# Side-chain substitutions in a minibinder against a Pontibacter SpoIIAA-like protein

The target was a SpoIIAA-like protein from Pontibacter.

Target sequence: MILLQNSILRLEYNPATDILQVRYPDLQRYHLSEIRHSLQIMVETIRNYDVRKLMLDARTTSIEIEEEENRQLTLELAGMLSKTRLTKVARVQPSDPEKESRAQRNIEAARKAGILNYEVGTFTTPEEALIWLKA

Starting binder: SRAGLSRRELEEEAEREFAEKEPLFRRLFRRTMAEEDPEERAEGFARIARVAGIDEERLRRLFGEEDEEGFLEFLRELFREIVRLLQ

Co-folded model of the target and the binder:
């Protein structure tokens, strides 16, 4: 079922598995404030539906902001997600060593900040992510 | 009221909508009733009200209800009531 859809996000929820699937939005500096606002709405929706499992699909996401800006946005999102009842967050991304290295640095920064109170997994396909989220 | 929809069509839509959300209602109810903190339990019923699209006051009768099937039947009747209000 679709919990919310706007120009930035489409929230696809499966009540039987308690999994929310979201395509991670393109990151463009011109639209960062709108992107942040939509991510806040996503987090509010996660709280309202008591969602426990999240898939963020970045396979088609373009990143057109600086690495430091992306790191700060990642920390902001991780902090907002820590105020939900999520237990697992799966990231789905292309098999690309540079993007994987960047994602791992950003995840590790969030972990060192002590804000990750949920498990984070990284995958290259939604099928692998779904198997992990259902476990 | 909705132009062009029969009472039967509205009732079928209400049953379909309830059936789609039923697994969510079961889960939310079970989690809500598992809460020992009264404030957390009240928040659980507030979530159910939001998901069901009804006023929280309408759910107040369910505080203290332990029967999951009775709870689901109550919500099913609320979805049917929307049909009556649209007549």
């Amino acid at each position: 079922m679709i919990l919310l859809q706007n120009s930035i996000l489409r929230l696809e929820y499966n009540p039987a598995t308690d999994i929310l699937q979201v395509r991670y939005p393109d990151l463009q500096r011109y639209h960062l404030s709108e992107i942040r606002h939509s991510l806040q709405i996503m987090v509010e929706t996660i709280r309202n539906y008591d969602v426990r499992k999240l898939m963020l699909d970045a396979r088609t996401t373009s990143i057109e902001i600086e690495e430091e800006e992306n790191r700060q946005l990642t920390l902001e999102l991780a902090g907002m997600l820590s105020k939900t009842r999520l237990t697992k967050v799966a990231r789905v991304q292309p098999s690309d060593p540079e993007k994987e290295s960047r994602a791992q640095r950003n995840i590790e920064a969030a972990r060192k900040a002590g804000i990750l109170n949920y498990e984070v997994g990284t995958f290259t396909t939604p099928e692998e992510a779904l198997i992990w989220l259902k476990a | 009221s909705r132009a062009g929809l029969s009472r039967r069509e509205l009732e079928e839509e209400a049953e379909r909508e309830f059936a789609e959300k039923e697994p969510l209602f079961r889960r939310l109810f079970r989690r809500t009733m598992a809460e020992e903190d009264p404030e957390e339990r009240a928040e659980g019923f507030a979530r159910i009200a939001r998901v069901a699209g009804i006023d929280e006051e309408r759910l107040r009768r369910l505080f203290g209800e332990e029967d999951e099937e009775g709870f689901l039947e109550f919500l099913r009747e609320l979805f049917r009531e929307i049909v009556r209000l649209l007549q």

Every structure and outcome here was a computational prediction, and no affinity was measured.

## The arginines of helices 1 and 2

Round 1 modeled R50E in the binder, and it appeared to impair binding relative to the starting design, which was the first reference. Binder R50, in helix 2, had only grazed target N48, yet the glutamate variant could not be placed on the target with confidence. That slight contact explained little. Possibly a negative charge was unwelcome in the neighborhood of target D50.

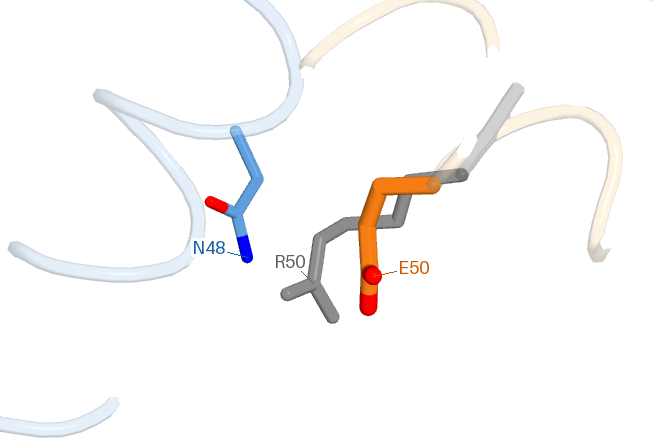
R50E beside target N48, with the old side chain in gray, the new one in orange and target residues in blue. Throughout, dashed lines are the polar contacts of just the one model drawn; only those that persist from model to model count as bonds in the text.

For R27F in round 2, the predicted binding verdict was strongly unfavorable. Binder R27, in helix 1, had hydrogen-bonded to target Y13 and to the backbone of target P15 and A16, while also lying against target D18 and forming a salt bridge with it. Phenylalanine has neither charge nor side-chain hydrogen-bond donors, which probably explains why no reliable complex emerged.

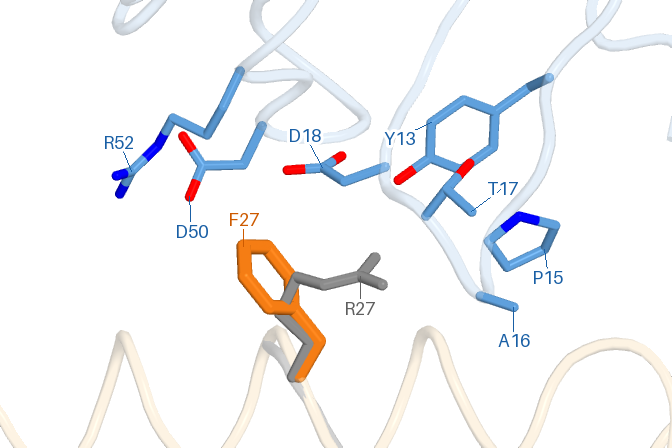
R27F laid onto the reference pose, near target Y13, P15, A16, T17, D18, D50 and R52.

Introducing R27Q in round 3 sharply decreased the predicted affinity, and the binding mode again became uncertain. Glutamine can donate hydrogen bonds, but it is shorter than arginine and neutral. Polarity alone therefore seemed insufficient to bridge target Y13, D18 and the backbone between them.

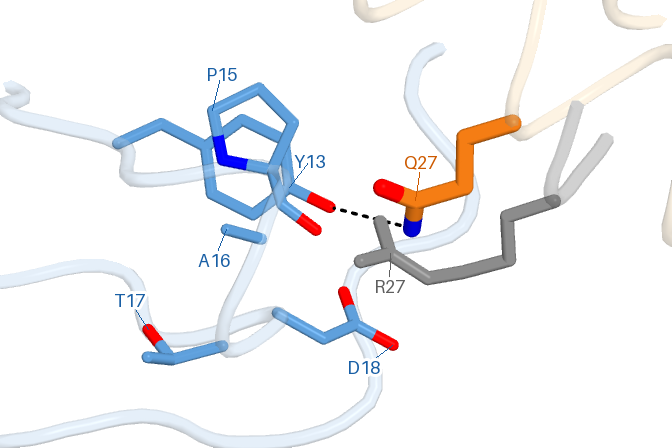
R27Q with target Y13, P15, A16, T17 and D18.

## The rim and the framework behind it

When F29Y and R50N were introduced together in round 4, predicted binding improved, and this variant became the reference. Binder position 29, in helix 1, had no persistent target contact as either phenylalanine or tyrosine. Binder N50 brushed target N48 much as the arginine had. The contacts did not account for the gain, and neither substitution was tested alone, so neither could take the credit.

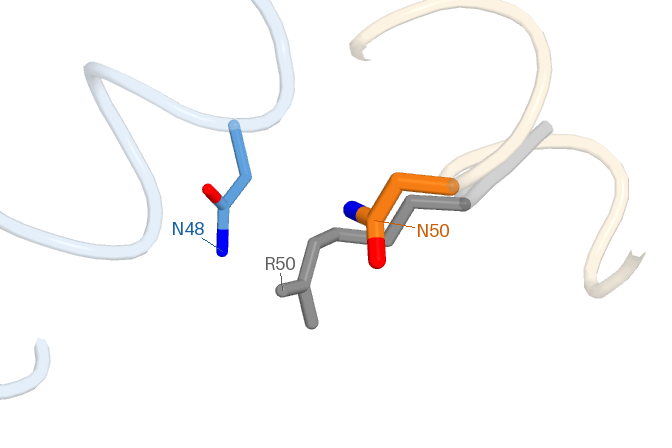
R50N, one of the round's substitutions, beside target N48.

In round 5, the G64A variant was predicted to bind more tightly than the reference and replaced it. Binder position 64, in helix 3, made no lasting contact with the target before or after, although binder P23 newly settled against target A16. Alanine favors a helix more than glycine does, so the benefit may have come indirectly, from a steadier binder fold.

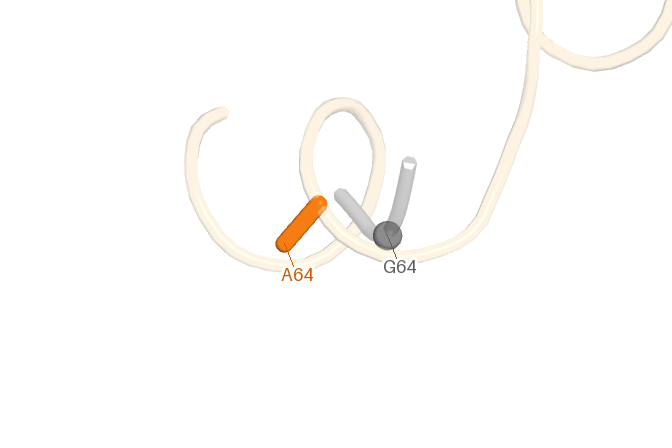
G64A, with no target residue close enough to be drawn.

Round 6 modeled E77R, which appeared to leave binding essentially unaffected and was not kept. Binder position 77, in helix 4, stayed clear of the target with either charge. The salt bridge from binder R27 to target D18, present at the start but missing from the current reference, reappeared without any evident benefit.

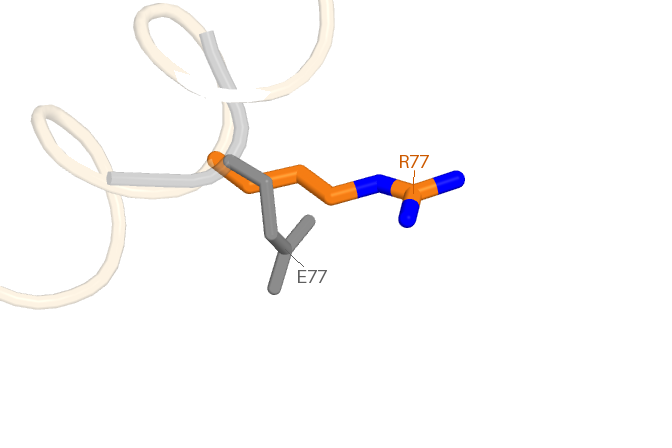
E77R, with no target residue near enough to show.

## Around target Y13 and Y49

Looking at L24F in round 7, the computed verdict was heavily unfavorable. Binder L24, in helix 1, had nestled against both target Y13 and Y49, whereas phenylalanine kept only Y49. Binder P23 also lost target A16. Salt bridges appeared from binder R27 to target D18 and from binder R47 to target D50, but did not compensate. The larger, rigid ring probably fitted poorly in a space that suited leucine.

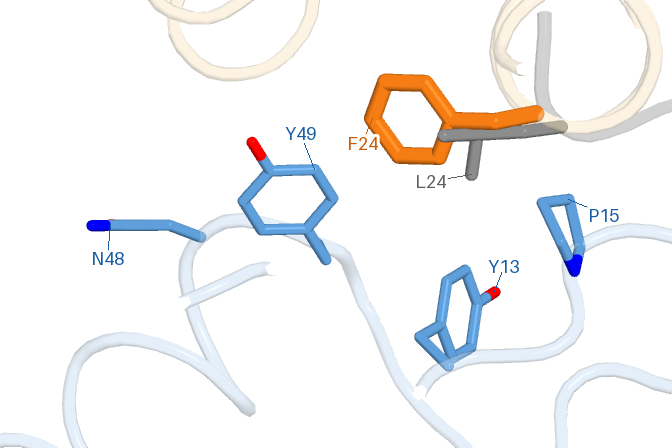
L24F among target Y13, P15, N48 and Y49.

Introducing L28V in round 8 greatly lowered the predicted affinity. Binder L28, in helix 1, had only light contact with target Y49 and D50, but the valine variant had no dependable docked position. Valine is shorter, branches closer to the backbone and suits helices less well. Leucine may thus have been supporting the shape of the binding face more than its modest contacts suggested.

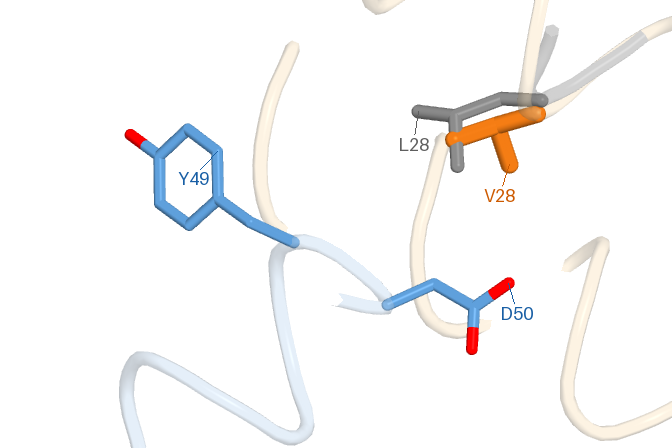
L28V next to target Y49 and D50.

With R27Y in round 9, modeled binding weakened severely, and no convincing complex was found. In the reference, binder R27 still hydrogen-bonded to target Y13 and the backbone of target P15 and A16, and rested on target D18. A tyrosine hydroxyl evidently could not stand in for that network. Together with phenylalanine and glutamine, this suggested a need for arginine's combination of reach, positive charge and hydrogen-bond donors.

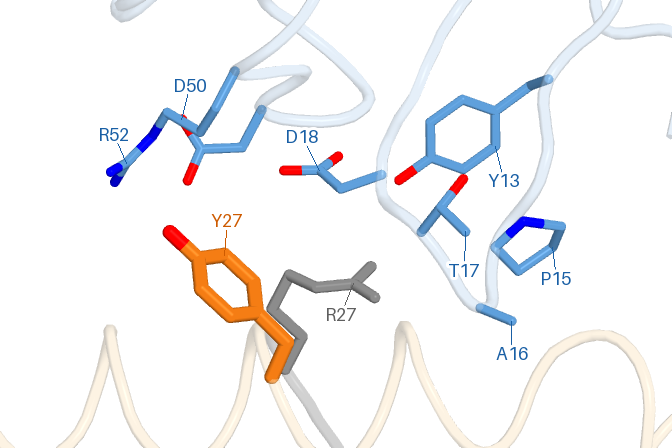
R27Y laid onto the reference pose, near target Y13, P15, A16, T17, D18, D50 and R52.

The round 10 variant, carrying L24F and V83R, was predicted to bind far less tightly than the reference. Binder position 83, in helix 4, had no regular target contact with either side chain. This time binder F24 reached both target Y13 and Y49, and the R27 salt bridge to target D18 returned, but binder P23 again lost target A16.

Since L24F alone had already caused a large drop, it was the likelier culprit, and the effect of V83R remained unknown. Touching both tyrosines was apparently not enough, perhaps because the ring also shifted how helix 1 sat.

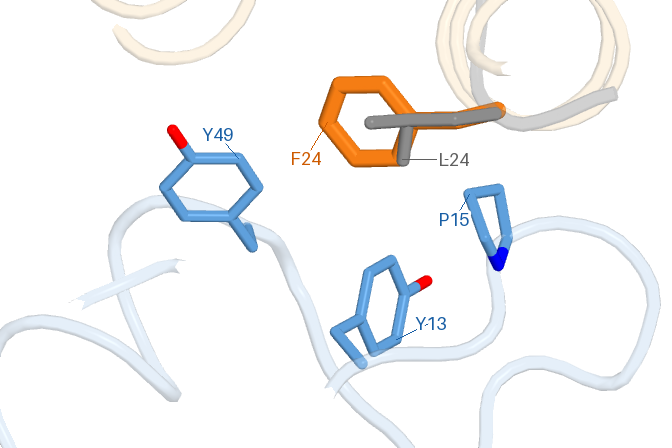
L24F, one of the round's substitutions, with target Y13, P15 and Y49.

Round 11 modeled V51A, and it appeared to weaken binding. Binder V51, in helix 2, had pressed against target Y49, while alanine scarcely reached it. Removing those methyl groups probably left the tyrosine ring less well covered, sacrificing some hydrophobic packing.

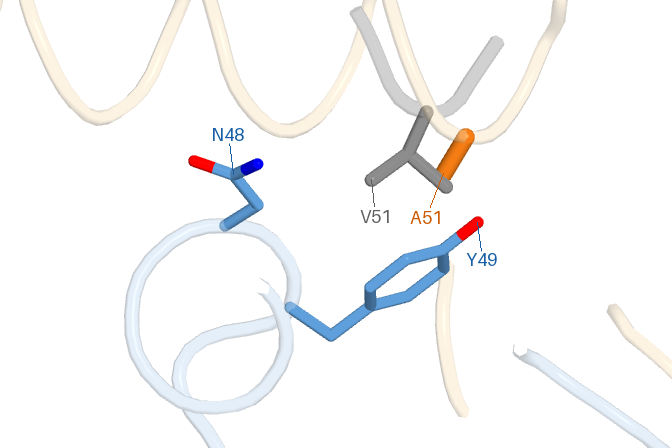
V51A beside target N48 and Y49.

## Along helix 1 and the loop after it

For E20D in round 12, the predicted verdict was unfavorable. Binder E20, in helix 1, had lain against target M1, but aspartate only skimmed target M1 and P15. Binder P23 also lost target A16, and binder L24 lost target Y13. Because the charge was preserved, the shorter side chain or aspartate's weaker helix preference was the more plausible cause.

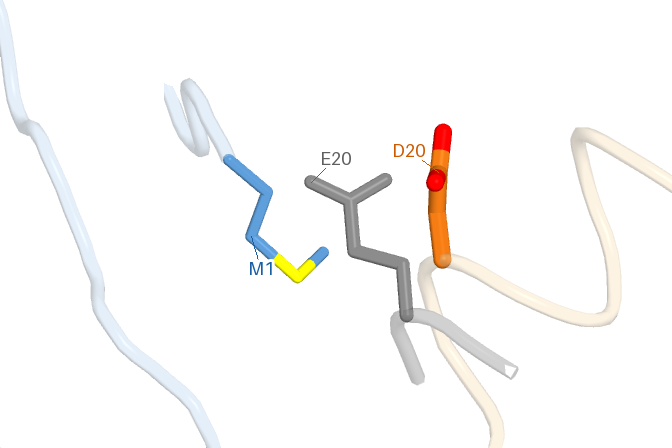
E20D next to target M1.

Introducing R31L in round 13 caused a large fall in predicted affinity. Binder R31, in helix 1, had formed salt bridges with target D18 and D50 and a hydrogen bond to the D50 backbone. It had also lain against target R52, despite their shared positive charge. Leucine could supply none of the polar interactions, a likely reason why the variant could not be docked with any certainty.

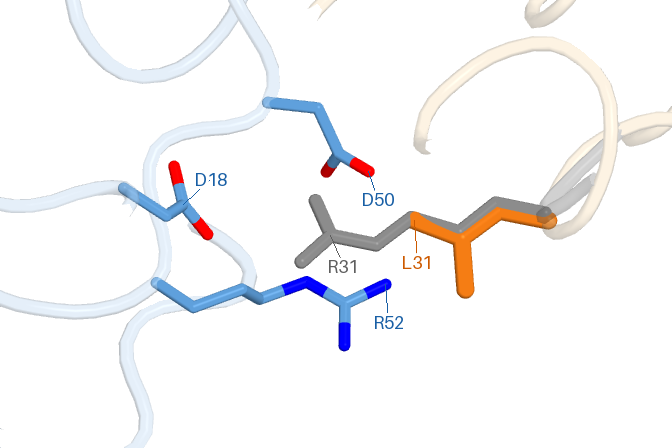
R31L laid onto the reference pose, near target D18, D50 and R52.

When E35Y and N50K were introduced in round 14, modeled binding became much weaker, with no trustworthy placement on the target. Binder E35, in the loop after helix 1, had begun with a salt bridge to target R85 but by now barely reached it. Binder N50 had been similarly marginal against target N48. Losing an acid and adding a base might have been unwelcome near the target's arginines, but the substitutions were not separated, and such faint contacts left the size of the drop unexplained.

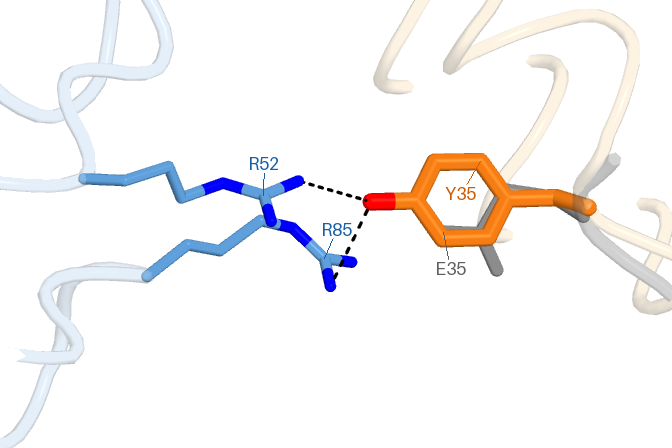
E35Y, one of the round's substitutions, near target R52 and R85.

In round 15, the P23S variant was predicted to bind much less tightly than the reference. The ring of binder P23, in helix 1, had rested on target P15 and A16, while serine kept only a glancing contact with P15. Binder L24 lost target Y13 too, although the R27 salt bridge to target D18 came back. Proline probably offered both a compact nonpolar surface and a local helix shape that suited this target loop.

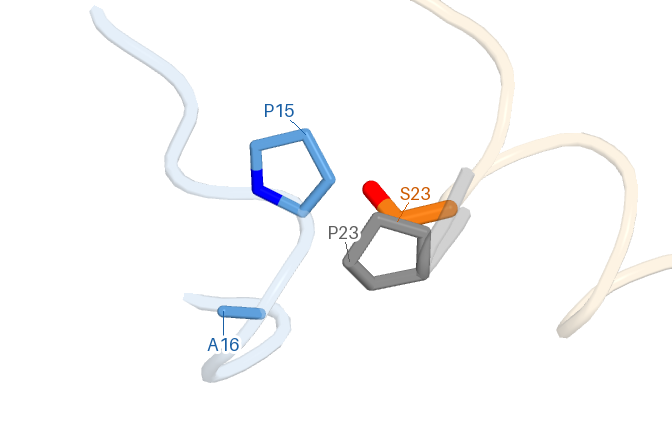
P23S facing target P15 and A16.

Round 16 modeled L28E, which appeared to impair binding badly. The leucine's light contacts with target Y49 and D50 gave way to a complex with no well-supported arrangement. A carboxylate beside target D50 could have been repelled. However, neutral valine had also fared very poorly, so losing leucine's particular hydrophobic shape was the explanation that fitted both.

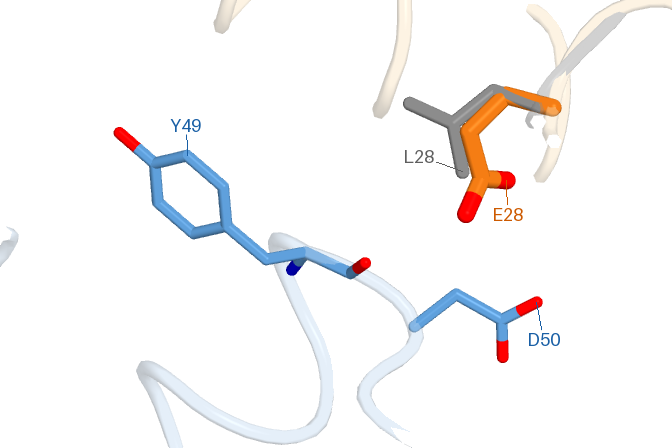
L28E laid onto the reference pose, near target Y49 and D50.

Looking at K21I in round 17, the predicted verdict was favorable, and the variant became the reference. Binder position 21, in helix 1, lay against target M1 both before and after. Isoleucine plausibly gave the methionine a better nonpolar partner than a flexible, charged lysine. The binder R27 salt bridge to target D18 also returned, but it had done so in neutral and much weaker variants too, so it was a poor explanation by itself.

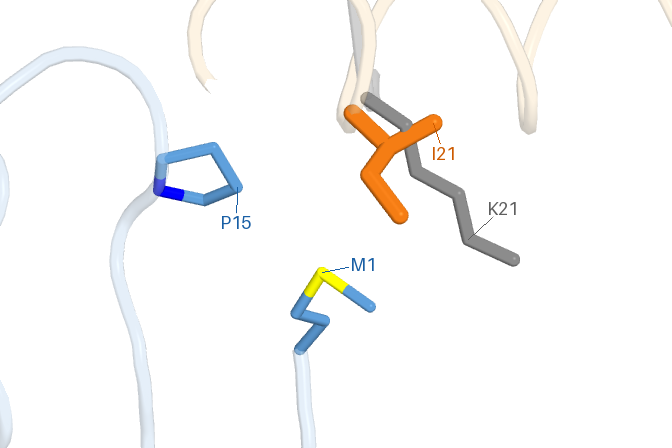
K21I with target M1 and P15.

Introducing R31E in round 18 steeply decreased the predicted affinity. Binder E31 found salt bridges with target R52 and R85, but gave up the arginine's bonds to target D18 and D50 and put a negative charge near D50. Binder L24 lost both target Y13 and Y49, and binder R47 lost its hydrogen bond to the backbone of target R47.

New contacts from binder E20 to target M1, binder P23 to target P15 and binder R47 to target D50 did not make up for this. As with R31L, the result suggested that pairing with the target's aspartates mattered more than relieving the like-charge contact with target R52.

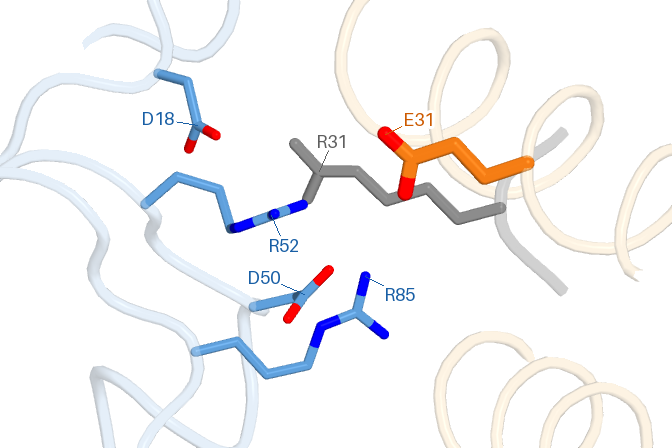
R31E among target D18, D50, R52 and R85.

## The interface as a whole

The best design came from round 17 and carried K21I, F29Y, R50N and G64A. It was predicted to bind far better than the starting design, with a confidently modeled interface.

Final binder: SRAGLSRRELEEEAEREFAEIEPLFRRLYRRTMAEEDPEERAEGFARIANVAGIDEERLRRLFAEEDEEGFLEFLRELFREIVRLLQ

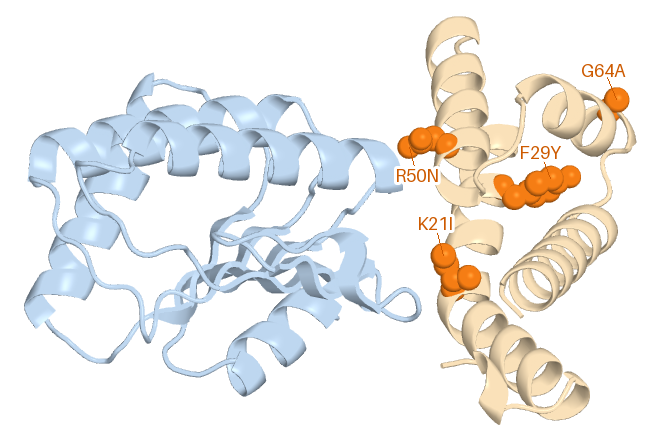
The whole final complex, with the target in pale blue, the binder in pale orange and side chains that differ from the start as orange spheres.

The predictions favored a binder whose helix 1 presented arginine at both 27 and 31. Binder R27 engaged target Y13, D18 and the backbone around P15, while binder R31 joined target D18 and D50. Every replacement tried at either position was heavily penalized.

Around those arginines, the models preferred closely fitted nonpolar side chains on the binder: I21 against target M1, P23 against target A16, L24 against target Y13 and Y49, L28 against target D50, and V51 against target Y49. Glutamate did better than aspartate at binder position 20. In the final model, binder R47 also lay along target R47 to D50, and binder E40 paired with target R85, though neither was varied. Alanine was favored at binder position 64, away from the interface, and Y29 and N50 were supported only as a pair.

The predictions argued against phenylalanine at binder position 24, smaller side chains at 23, 28 or 51, acidic residues at 28, 31 or 50, and the combination of E35Y with N50K. New salt bridges did not rescue variants that disturbed the nonpolar fit along helix 1.